# Side-chain swaps in a nanobody against a DUF3887 domain-containing protein

The target is a DUF3887 domain-containing protein from Bacillaceae.

Target sequence: MLLLLLSACGGTKVDEETSEKMIQQAEGVVQLLNDQQYEELVETFDSTLKKELTEERLKEIEPILEESGDLEKFEKSSVEEKDGHYIVVLVAKHANDQRIFTVTINKSNQVSGLFVK

Starting nanobody, numbered sequentially along the chain: QVQLVESGGGSVQAGGSLRLSCAASGSTSSVKTYGWFRQAPGKEREGVAALSVKSGYAYYADSVKGRFTVSLDNAKNTVYLQMNSLKPEDTALYYCAATTGLLFKGIYESLFDYWGQGTQVTVSA

All structures and binding effects described here are computed, and none is measured.

## L102Y+L111M

The variant L102Y+L111M, in the nanobody's CDR3, is predicted to be neutral. Like the leucine before it, Y102 lies against target I64 and forms a backbone hydrogen bond with target V116. M111 inherits the contacts with target T102 and F115, while nanobody K32 loses touch with I64. Both new side chains offer nonpolar surface to the same partners, which may explain the tolerance. The starting design remains the parent, the best design so far.

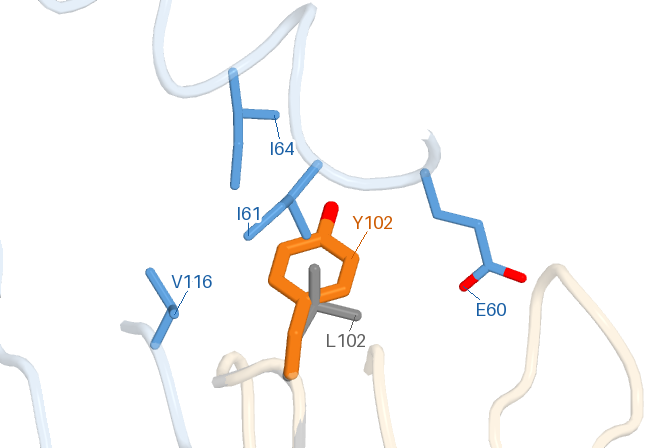
L102Y beside target E60, I61, I64 and V116, with the old side chain gray, the new one orange and target residues blue. These views use one predicted model apiece and draw its polar contacts as dashes; the text goes by what most predictions agree on, which may be fewer bonds.

## F104Y+K105R

Predicted binding is stronger with the CDR3 swaps F104Y+K105R. Nanobody Y104 retains the phenylalanine's packing against target L53, I61 and L114 and its backbone hydrogen bond to L114, and adds contact with R57 and a hydrogen bond to E60. Tyrosine plausibly suits this hydrophobic patch because its hydroxyl can reach the charged rim.

R105 still touches target L49 and E52 and now reaches T48, but gives up the lysine's salt bridge to E52, contact with G113 and backbone bond to L114. Nanobody Y57 and Y59 also settle against E52. Neither swap can be credited alone, and both pass into the new parent.

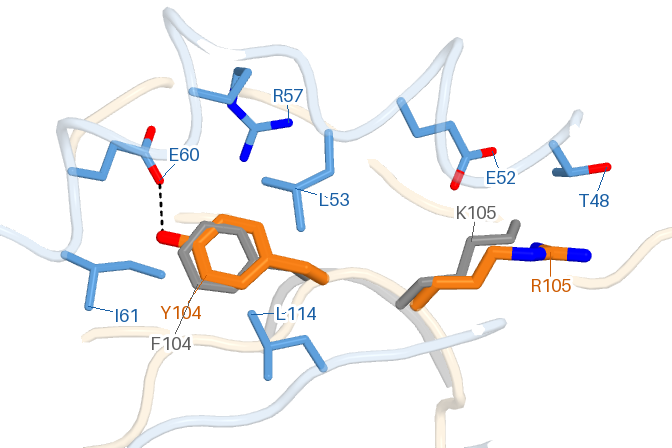
F104Y+K105R with target T48, E52, L53, R57, E60, I61 and L114.

## Y57N

Y57N, in CDR2, is predicted to be deleterious. The tyrosine rests against target E52 and R57, whereas the shorter asparagine touches only R57, to which it forms a hydrogen bond. These contacts alone do not establish why the variant falls behind. The parent keeps its tyrosine.

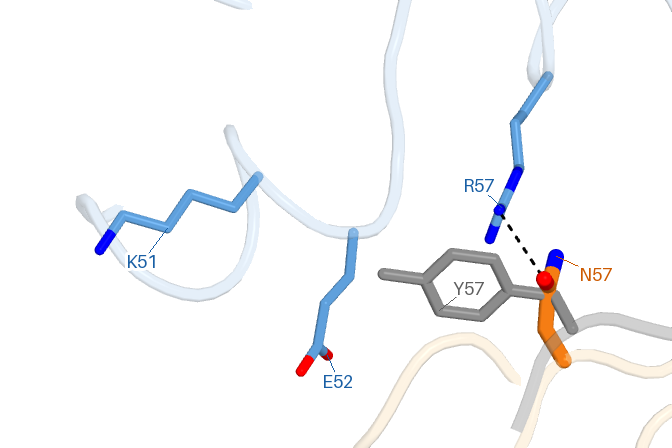
Y57N near target K51, E52 and R57.

## L103I+L111R

The CDR3 variant L103I+L111R scores far below the parent in predicted binding. In the parent, both leucines lie against target F115, and L111 also touches target T102. The variant yields no reliable bound structure, so its contacts are unknown. A charge on this largely nonpolar surface could be costly, as could a branch next to the backbone at position 103, but the two effects cannot be separated. Both leucines stay.

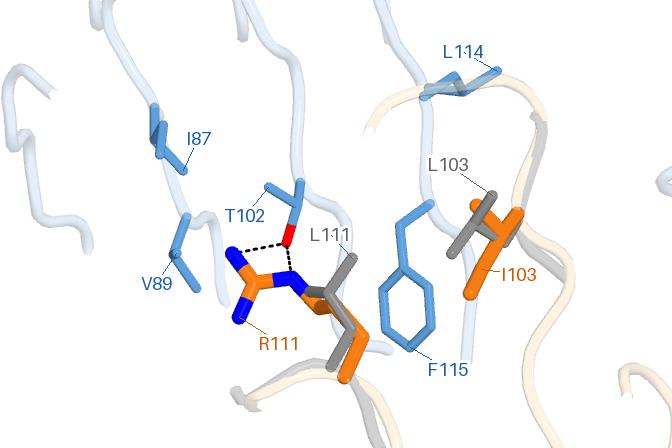
The sites of L103I+L111R with target I87, V89, T102, L114 and F115.

## L102V

With L102V in CDR3, the nanobody is predicted to bind more weakly. The leucine spans target I61 and I64; valine keeps I61 and the backbone bond to V116 but no longer reaches I64. Nearby, nanobody Y104 loses its contacts with target E60 and I61, and Y59 leaves E52. Since tyrosine is tolerated at position 102 in the earlier pair, the site seems to need more reach than valine provides. The swap is discarded.

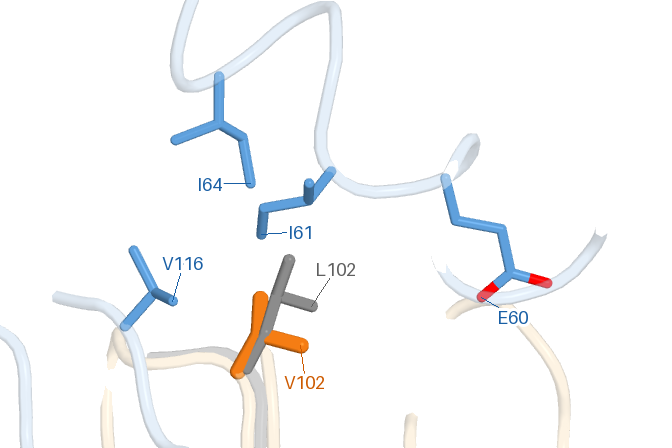
L102V with target E60, I61, I64 and V116.

## Y57S

Y57S leaves predicted binding essentially unchanged. This CDR2 serine replaces the ring's packing against target E52 and R57 with a hydrogen bond to R57. Because serine also gives up E52, that lost contact cannot by itself account for the asparagine result. The parent is retained.

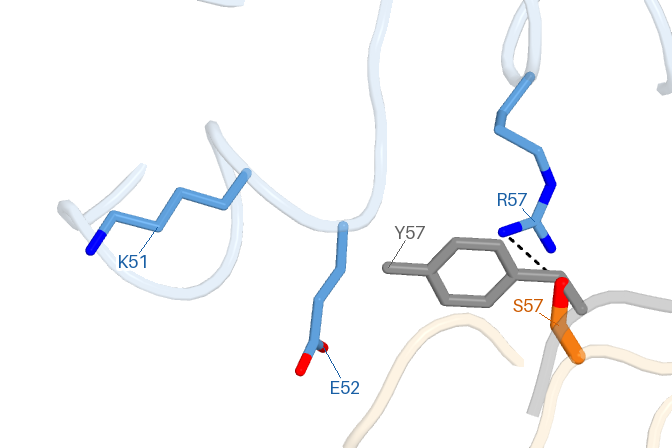
Y57S near target K51, E52 and R57.

## S52L

The CDR2 swap S52L is predicted to be beneficial. The serine only grazes target R57 and E60, and the leucine only grazes R57, so direct contacts do not explain the gain. Elsewhere, nanobody T99 meets target F115 and nanobody Y57 leaves target E52. The larger side chain may act indirectly, by adjusting how the loops sit. This variant becomes the parent.

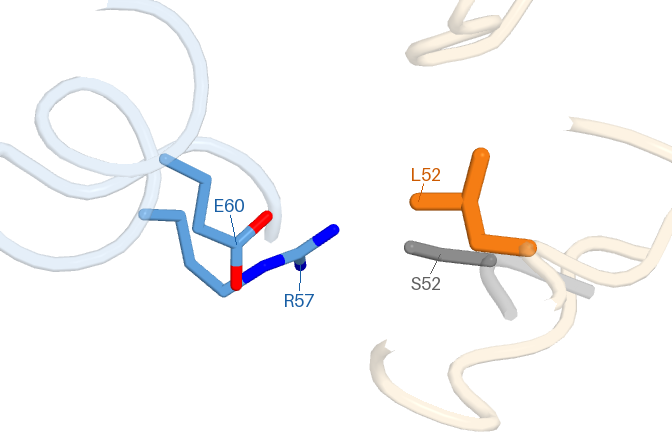
S52L beside target R57 and E60.

## S110V

S110V, in CDR3, scores level with the parent. The serine lies against target C9, while valine makes only glancing contact with A8 and I87, and nanobody R105 picks up target L49. The added nonpolar surface appears to find little to cover, and serine is kept.

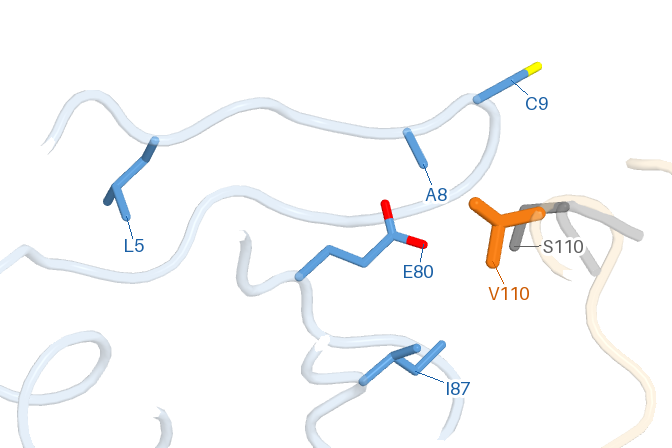
S110V among target L5, A8, C9, E80 and I87.

## G106F

The variant carrying G106F is predicted to bind more tightly. This CDR3 glycine has no persistent contact with the target, but phenylalanine lies across target H85, T104, S112 and G113. The ring probably covers strand surface that glycine leaves bare, with the small S112 and G113 allowing a close approach.

Nanobody R105, Y108 and S110 gain contacts with target S112, C9 and A8, respectively, although framework E44 loses a salt bridge to target K82. G106F is carried into the new parent.

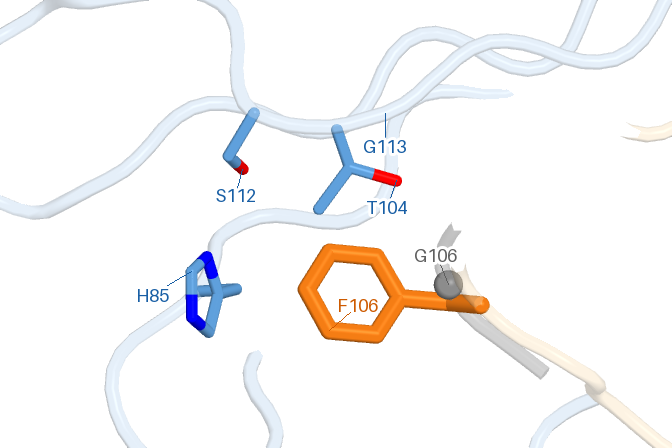
G106F with target H85, T104, S112 and G113.

## L52D+R105A

Predicted binding is much weaker with L52D+R105A. In CDR2, D52 forms a salt bridge with target R57, which leucine only brushes. In CDR3, R105 has by now acquired a salt bridge to target D46 and a hydrogen bond to the S112 backbone, and lies against T48 and S112. Alanine replaces all of these with faint contacts.

Nanobody L102, Y104 and F106 also lose contact with target I61, E60 and S112, respectively. Gains elsewhere, including the restored salt bridge from framework E44 to target K82, do not compensate. Losing the arginine is a plausible cause, but the aspartate may contribute, and neither swap is kept.

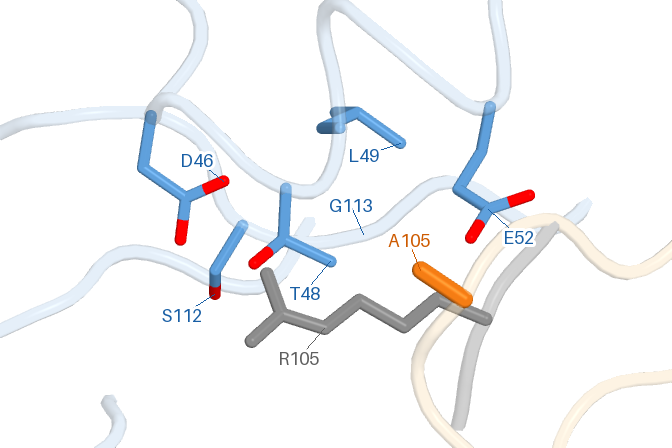
R105A with target D46, T48, L49, E52, S112 and G113.

## Y57S in the G106F parent

Y57S is predicted to be neutral in this background too. Serine hydrogen-bonds to target R57 where the tyrosine packs against it, and nanobody Y104 loses its own contact with that arginine. The exchange appears roughly even, and the parent stands.

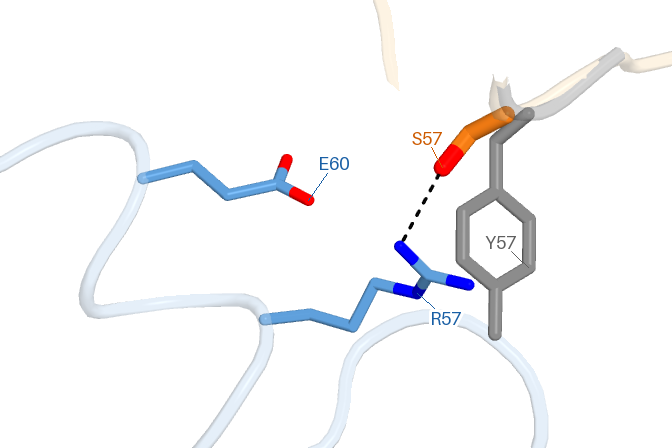
Y57S beside target R57 and E60.

## Y57N in the G106F parent

Here Y57N has no clear effect on predicted binding. Asparagine keeps the tyrosine's contact with target R57 and adds a hydrogen bond to it. Nanobody S55 gains a hydrogen bond to target E60, while Y59 and Y104 lose their interactions with R57. The earlier penalty for asparagine thus seems to depend on the background. Tyrosine stays.

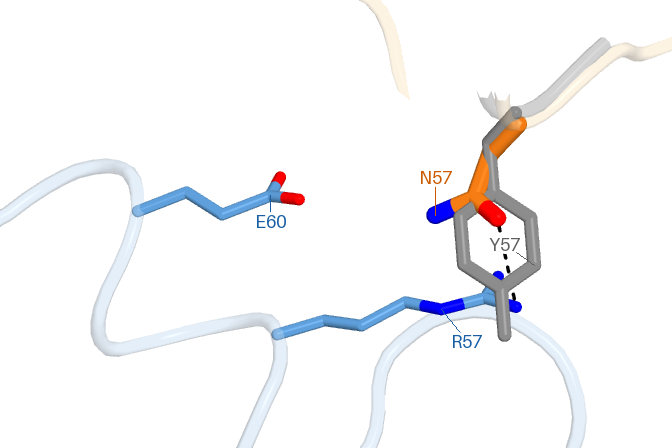
Y57N beside target R57 and E60.

## S55K

The CDR2 variant S55K scores about the same as the parent. Serine scarcely reaches target R57 and E60, whereas lysine lies against E60 and forms a salt bridge with it. Nanobody Y57 also hydrogen-bonds to E60, but Y104 loses both E60 and R57. The glutamate seems simply to change partners, and the swap is not adopted.

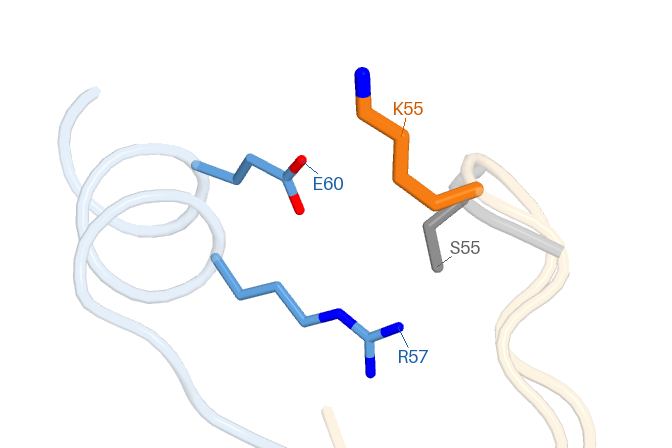
S55K with target R57 and E60.

## Y57D

Y57D is predicted to be neutral. This CDR2 aspartate preserves the packing against target R57 and adds a salt bridge, and nanobody S55 also meets that arginine. However, nanobody Y59 loses its hydrogen bond to R57, T99 leaves target F115, and L102 leaves target I61. These losses, together with the cost of stripping water from charged groups, may offset the new ion pair. The parent is unchanged.

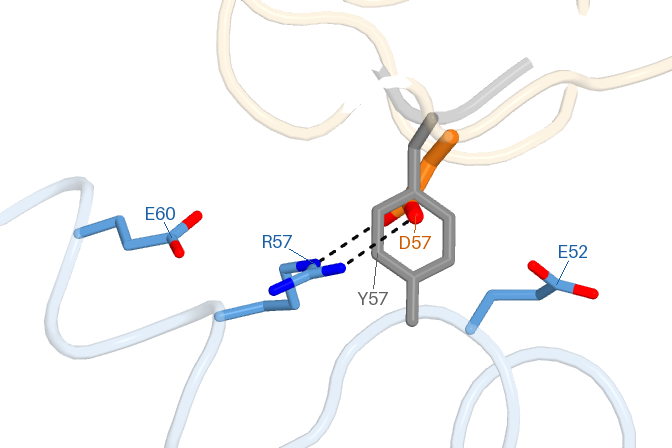
Y57D near target E52, R57 and E60.

## Y59R+Y104L

Y59R+Y104L is predicted to be strongly deleterious. In CDR2, Y59 lies against target E52 and hydrogen-bonds to R57; arginine only skims E52 and may be repelled by R57. In CDR3, L104 keeps target L53, I61 and L114, including the backbone bond, but lacks the tyrosine's contacts with R57 and E60. Nanobody K54 gains target I64, while T99 loses F115. Both swaps remove an aromatic ring and a hydrogen bond, so either could drive the decline, and both are rejected.

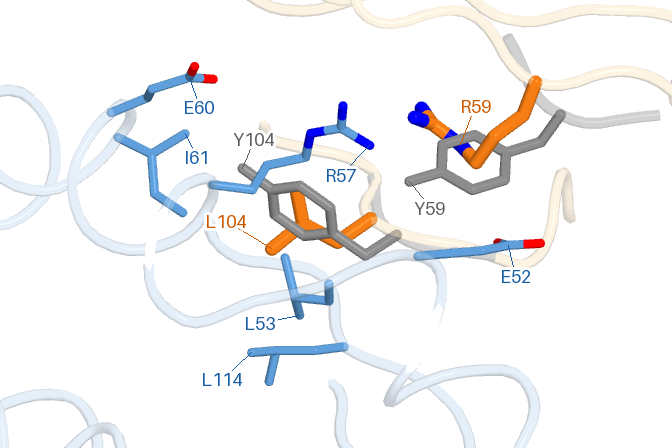
Y59R+Y104L with target E52, L53, R57, E60, I61 and L114.

## The final design and the target's preferences

The best design carries S52L+F104Y+K105R+G106F. Its predicted binding is much stronger than that of the starting nanobody, and its interface is modelled with confidence.

Final sequence: QVQLVESGGGSVQAGGSLRLSCAASGSTSSVKTYGWFRQAPGKEREGVAALLVKSGYAYYADSVKGRFTVSLDNAKNTVYLQMNSLKPEDTALYYCAATTGLLYRFIYESLFDYWGQGTQVTVSA

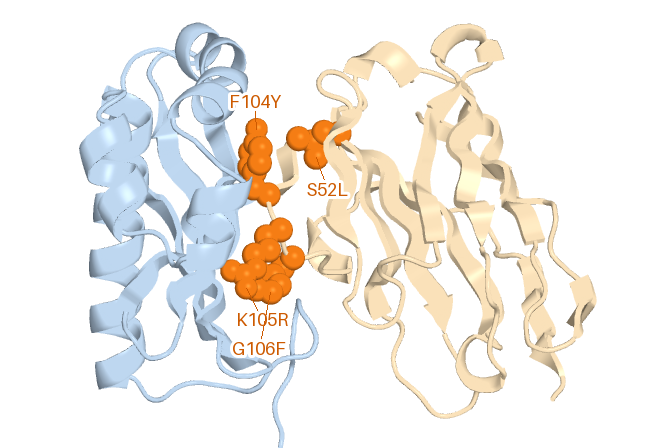
The final complex, with the target pale blue, the nanobody pale orange and side chains that differ from the start as orange spheres.

The predictions favor an interface carried by CDR3, with the backbone at nanobody positions 102 and 104 bonded to the target strand at V116 and L114. Position 102 suits a side chain such as leucine, long enough to reach target I64. Position 104 suits tyrosine, which covers target L53, I61 and L114 while bonding to E60, and position 105 suits arginine, directed at target D46 and S112; these two are supported only by paired swaps. The clearest single lesson is an aromatic ring at position 106, over target H85, T104, S112 and G113. Position 111 accepts leucine or methionine against target F115, and nanobody D113 pairs with target K117.

In CDR2, the predictions favor leucine at position 52, for reasons that remain unclear, and retaining Y59 beside target E52 and R57. Extra salt bridges from positions 55 and 57 bring no predicted gain, nor does valine at position 110 in CDR3. The changes to avoid are shortening L102 to valine and the pairs L103I+L111R, L52D+R105A and Y59R+Y104L, each of which introduces a charge at a hydrophobic or aromatic position while altering a second interface residue.